User: The target is phosphohistidine phosphatase from Hoeflea.

Target sequence: MSSTSPTVLRLFLVRHAHSGWAAPGMRDFDRPLDAHGREEAARLAAMLLVNGYQPDRVVCSSARRCVETLELLLPPDAAWPAVDYTPELYADGAESYLEQIAAVRDEAVRSIMIVGHNPMVEDTGKSLVLRDPVAYLQALGHGFPTAGLAIFDCGNRGDGAIDGSARFVALLSPVDA

Starting binder: MSEKDEKIAEKFIEYGEFYKKIFEKRGVSEKQRKLFFKLYRKRFEKFLERVKKREEEEKKKKK

In silico complex, binder last:
Amino acid sequence: MSSTSPTVLRLFLVRHAHSGWAAPGMRDFDRPLDAHGREEAARLAAMLLVNGYQPDRVVCSSARRCVETLELLLPPDAAWPAVDYTPELYADGAESYLEQIAAVRDEAVRSIMIVGHNPMVEDTGKSLVLRDPVAYLQALGHGFPTAGLAIFDCGNRGDGAIDGSARFVALLSPVDA
Amino acid sequence: MSEKDEKIAEKFIEYGEFYKKIFEKRGVSEKQRKLFFKLYRKRFEKFLERVKKREEEEKKKKK
């Protein structure tokens, strides 16, 4: 037990909402949300706002479907001052997600949201709770849902945030039916 | 105000209308819907207050 410990870093880990088919000549990077995905993002947005889940920082894949998810997910003024659009979350593996989490060393930053892609999002969550994974794996069930949001609390910063000791808090799904 | 601030205000209105349509059609309780829009409007009002304060601060610097 510690009388002085680092401020908990809360992670909001989001898989982009459902995406439409690429038009002829369209890059995968440019695929937009479809109508189903826009509805998913709106439902998740309501869960965030009602629960008071507001990130201090946002890191979002530069892929169109991630950008569109984020635009519907948070109030429009939240996206302006604190969003970092990062192509590595589209282009690289789960290690790029873990690097973003470990980079948050400023203890005034109490929460970070990452908006990205499967399987990297699902795998990042597995790495974060590696020391005690059962609750996360049970919540996943058939996999990380589109417009799903997993919440973790990291009791340490830097490499200590990503050493497998994070605590799984909840998985929010807009398609709980 | 600034072009950026006007764009954000327009998005608050546009997305608010979109949320209204979605939640009227699909399985969000009346209580949850009312709470969401109460908080959403409060967020928009706070944004407008910040814009107003920035404009007042900039006028002071010009004097």

Reply: All structures and binding outcomes here are computed predictions, not measurements.

User: In the first round, what does F12→W/R26→T do to affinity? Binder F12 rests against target P75, P76 and D77, while loop residue R26 forms a salt bridge with target E39 near target R43.

Reply: It sharply lowers predicted affinity. W12 keeps only the prolines, and T26 loses E39. Binder R43 also loses its salt bridge to target D77, which may contribute, though neither mutation can be singled out.

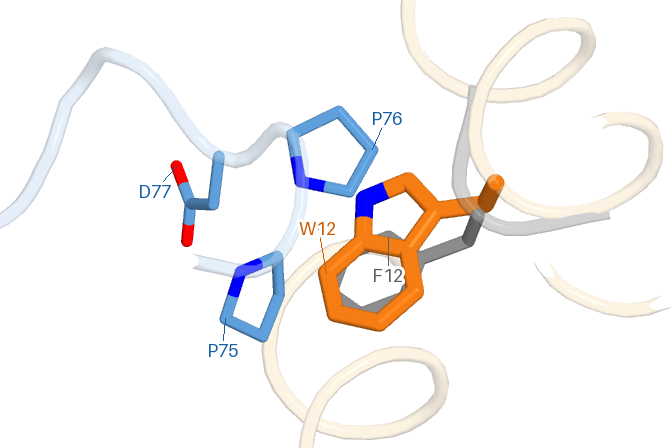
F12→W beside target P75, P76 and D77, with the old side chain gray, the new one orange and target residues blue. These views use one predicted model apiece and draw its polar contacts as dashes; a bond that most other predictions lack is treated as absent in the text.

User: Should we expect R26→K/F47→N to improve the binder? R26 pairs with target E39, and F47, on helix 2, touches target D77.

Reply: No, expect a large decline. No reliable bound arrangement emerges, so contacts cannot explain it.

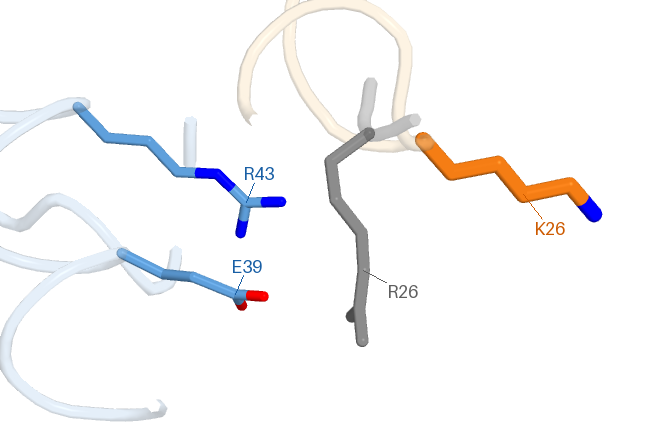
R26→K with target E39 and R43.

User: Give me a call on F12→Y, where helix 1 meets target P75, P76 and D77: keep, cut, or indifferent?

Reply: Cut; predicted binding worsens. The added hydroxyl hydrogen-bonds to D77, but Y12 leaves P75 and binder Y40 leaves target L49. The lost packing may outweigh the new bond.

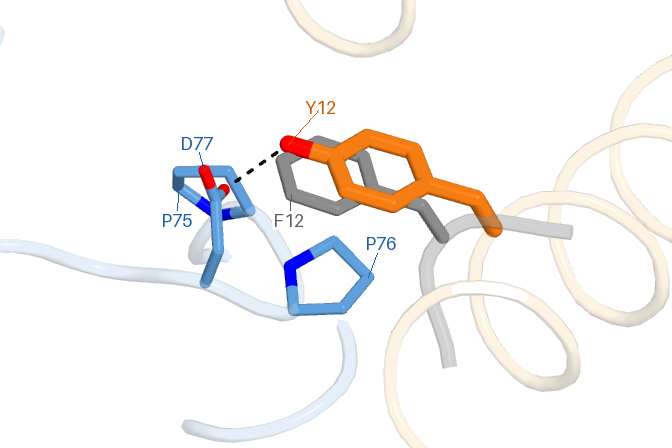
F12→Y with target P75, P76 and D77.

User: How does Q32→L compare with the parent? Q32, on helix 2, only grazes target V50.

Reply: It is predicted to outperform the parent, and replaces it. L32 nestles against target A46, V50 and A177, a nonpolar patch that probably suits leucine better than a polar amide. The binder's loop also engages target R43, through V28 and backbone hydrogen bonds from R26 and G27.

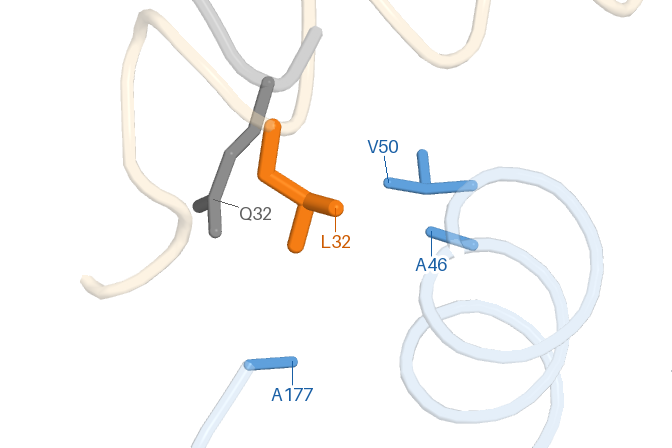
Q32→L with target A46, V50 and A177.

User: What does F12→Y do on this new parent, where F12 still touches target P75, P76 and D77?

Reply: Nothing meaningful; predicted affinity holds steady, so F12 stays. This time Y12 hydrogen-bonds to D77 without giving up P75, which may be why it is tolerated.

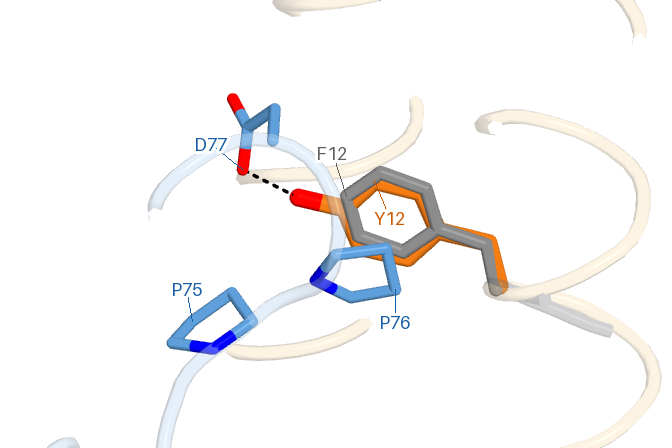
F12→Y beside target P75, P76 and D77.

User: Should we expect improvement from V28→I, in the loop against target R43?

Reply: No, expect no meaningful change, and the parent stands. The slightly larger I28 keeps that contact and reaches target A177, apparently adding too little to matter.

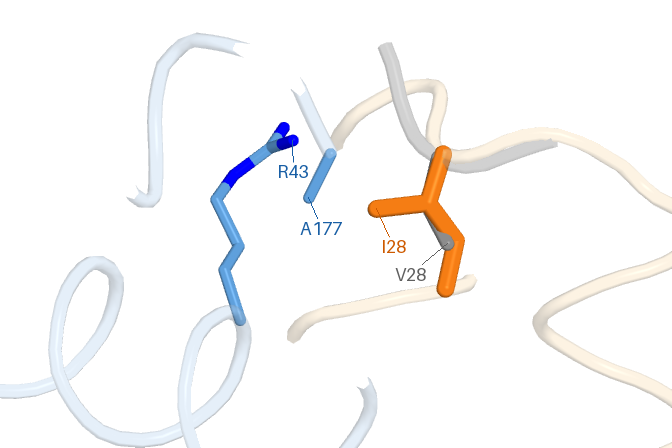
V28→I with target R43 and A177.

User: Keep, cut, or indifferent on F18→E/R43→K? F18, on helix 1, touches target R38 and L72. Binder R43, on helix 2, hydrogen-bonds to target Q54, lies against P75 and pairs with D77.

Reply: Cut; modelled binding is far worse. E18 forms a salt bridge with R38 but leaves L72, and K43 retains only P75. Lysine may be unable to replace arginine's branched hydrogen-bonding group, although either mutation could be responsible.

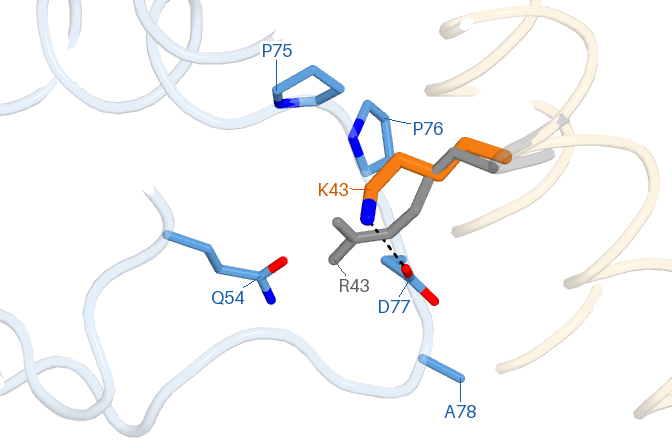
Binder R43→K with target Q54, P75 and D77.

User: How does L35→I/R43→K compare with the parent? On helix 2, L35 touches target V50, and R43 engages target Q54, P75 and D77.

Reply: It falls far short in predicted affinity. I35 keeps V50, while K43 touches target L49 and P75 but again misses Q54 and D77. Two large declines sharing that loss suggest the arginine matters, though neither isolates it.

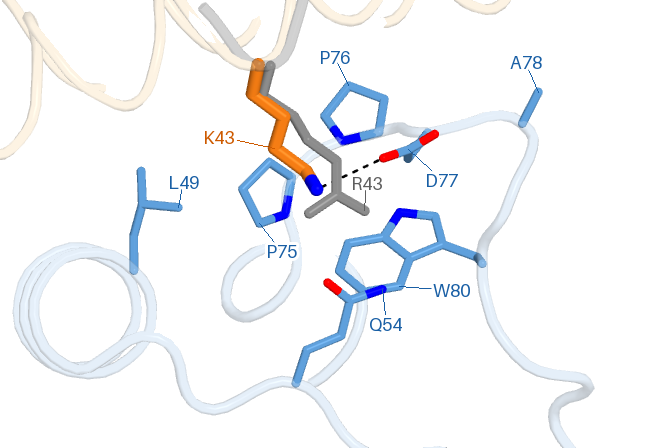
Binder R43→K with target L49, Q54, P75 and D77.

User: What does Y19→Q/I22→L do? On helix 1, Y19 covers target A42 and A45 and hydrogen-bonds to the target's L72 backbone; I22 touches target E39.

Reply: It greatly lowers predicted affinity, leaving the binder's placement uncertain. Glutamine probably cannot match tyrosine's reach and broad ring, but the reshaped side chain at 22 could also contribute.

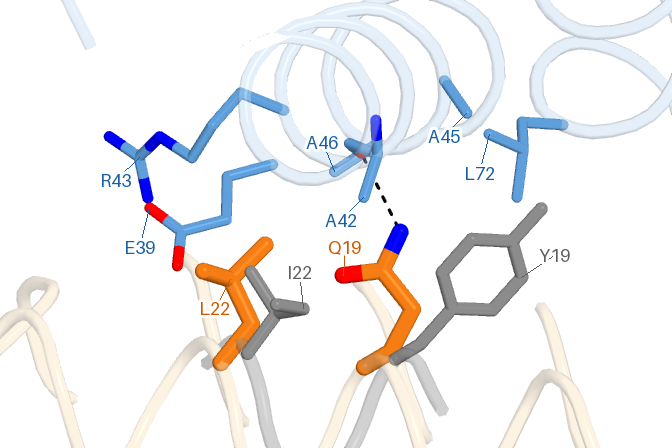
Y19→Q/I22→L with target E39, A42, A45 and L72.

User: If we introduce Y15→L/V28→I, should the binder improve? Y15, on helix 1, touches target L72, and V28 touches target R43.

Reply: Yes, improvement is expected, and both mutations enter the parent. L15 spans target L72 and P76, binder F18 gains target A42, and I28 makes only glancing contacts. Since V28→I alone is neutral, L15 probably drives the gain, perhaps by fitting more snugly between nonpolar side chains.

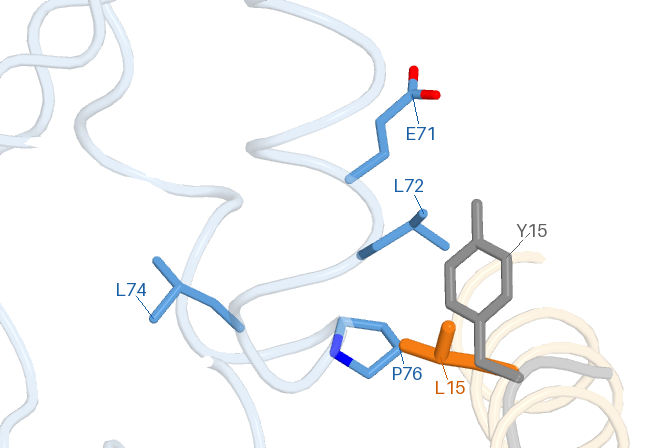
Y15→L with target E71, L72, L74 and P76.

User: What is your call on L15→R/L32→F? L15 sits against target L72 and P76, and L32 against target A46, V50 and A177.

Reply: Cut; predicted binding worsens. R15 trades its packing for hydrogen bonds to the target backbone at E71 and L74, and F32 trades A177 for target M47. Binder F12, Y19 and F23 also lose some packing, so either larger residue may unsettle helix 1.

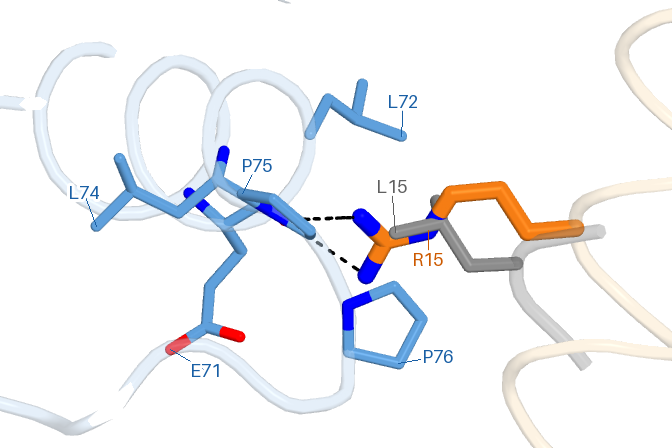
L15→R with target E71, L72, L74 and P76.

User: How does F18→E/K60→R measure up to the parent? F18 touches target R38, A42 and L72; K60, late in helix 2, has no lasting target contact.

Reply: It closely matches the parent in predicted affinity and is not carried forward. R60 stays unengaged, while E18's salt bridge to R38 may offset the lost ring contacts. That adds suspicion to R43→K in the earlier pairing, though the parent differs.

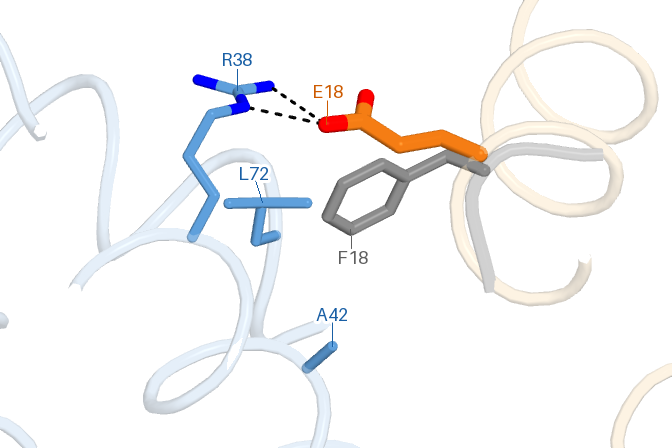
F18→E with target R38, A42 and L72.

User: What does Y40→V do to affinity? Y40, on helix 2, leans on target L49.

Reply: It lowers predicted affinity drastically. There is no dependable complex to inspect, but valine is short and favors helices less, so it may miss L49 or weaken the binder's fold.

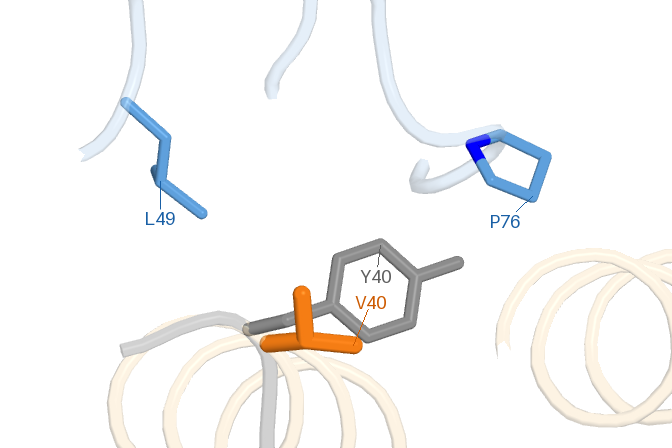
Y40→V with target L49 and P76.

User: Should we expect a gain from L15→E, where leucine meets target L72 and P76?

Reply: No, expect a steep decline. The binder cannot be placed reliably. A plausible cause is the cost of burying a negative charge on a nonpolar patch near target E71, itself negative.

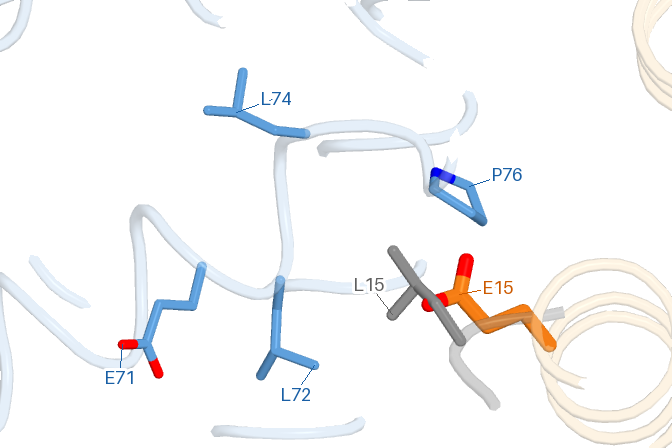
L15→E with target E71, L72, L74 and P76.

User: Keep, cut, or indifferent on the loop mutations R26→T/S29→N? R26 pairs with target E39, and S29 brushes target A177.

Reply: Keep; predicted binding improves, making this the parent. T26 touches E39 without a salt bridge, and N29 still only brushes A177, so the contacts do not explain the gain. Removing positive charge near target R43 might help, but neither mutation is isolated.

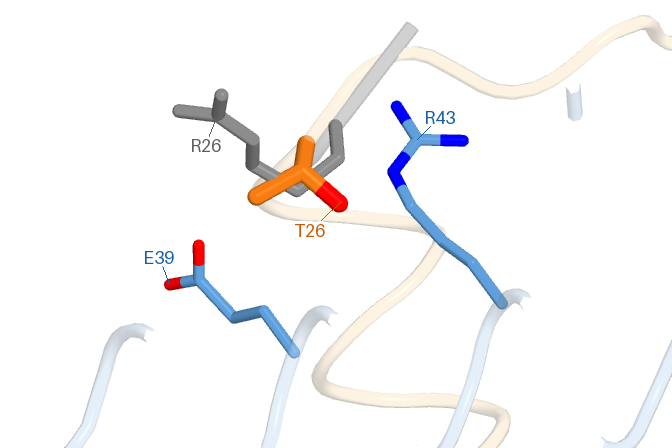
R26→T with target E39 and R43.

User: How does R50→K compare with the parent? R50, on helix 2, forms a salt bridge with target D77.

Reply: Its computed affinity is about the same, so R50 stays. K50 makes no persistent target contact, suggesting this bridge is dispensable.

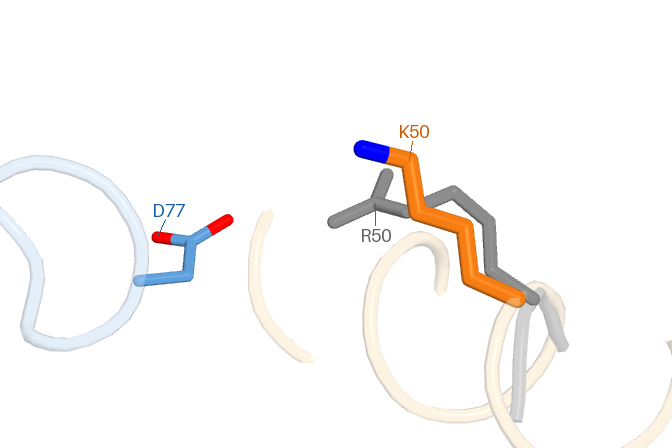
R50→K with target D77.

User: What does F12→W/T26→Y do? F12 lies against target P75, P76 and D77, and T26 against target E39.

Reply: Predicted affinity holds steady, and the parent is retained. Both larger side chains keep those contacts. Unlike in the first round, binder R43's salt bridge to D77 survives, which may explain why tryptophan is tolerated here.

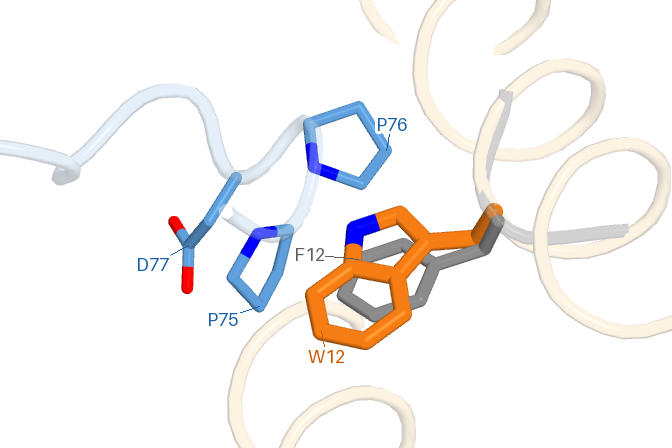
F12→W with target P75, P76 and D77.

User: Which design is best overall?

Reply: The one carrying Y15→L/R26→T/V28→I/S29→N/Q32→L, which has a confidently modelled interface and is predicted to bind far better than the starting binder.

Its sequence: MSEKDEKIAEKFIELGEFYKKIFEKTGINEKLRKLFFKLYRKRFEKFLERVKKREEEEKKKKK

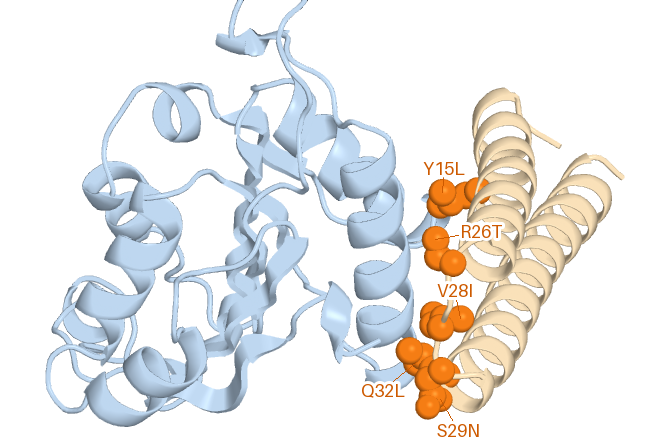
The final complex, with the target pale blue, the binder pale orange and side chains that differ from the start as orange spheres.

User: What does this target want from a binder?

Reply: The predictions favor medium-sized nonpolar side chains at two spots: binder L15 against target L72 and P76, and binder L32 against target A46, M47, V50 and A177. Around them, binder F12 covers target P75 and P76, while binder Y19, F23, F36 and Y40 line the target helix from A42 to L49. Arginine appears preferred at binder position 43, where it links target Q54 and D77.

Other binder positions look more forgiving. Position 18 can accept glutamate, 50 accepts lysine, and the favored loop has T26 and N29, with no salt bridge to target E39. Larger rings at 12 bring no predicted gain.

The predictions argue against charge at binder position 15, especially glutamate, and against shrinking Y40 to valine. They also discourage replacing binder Y19, R43 or F47, or enlarging L32, though that evidence comes only from paired mutations.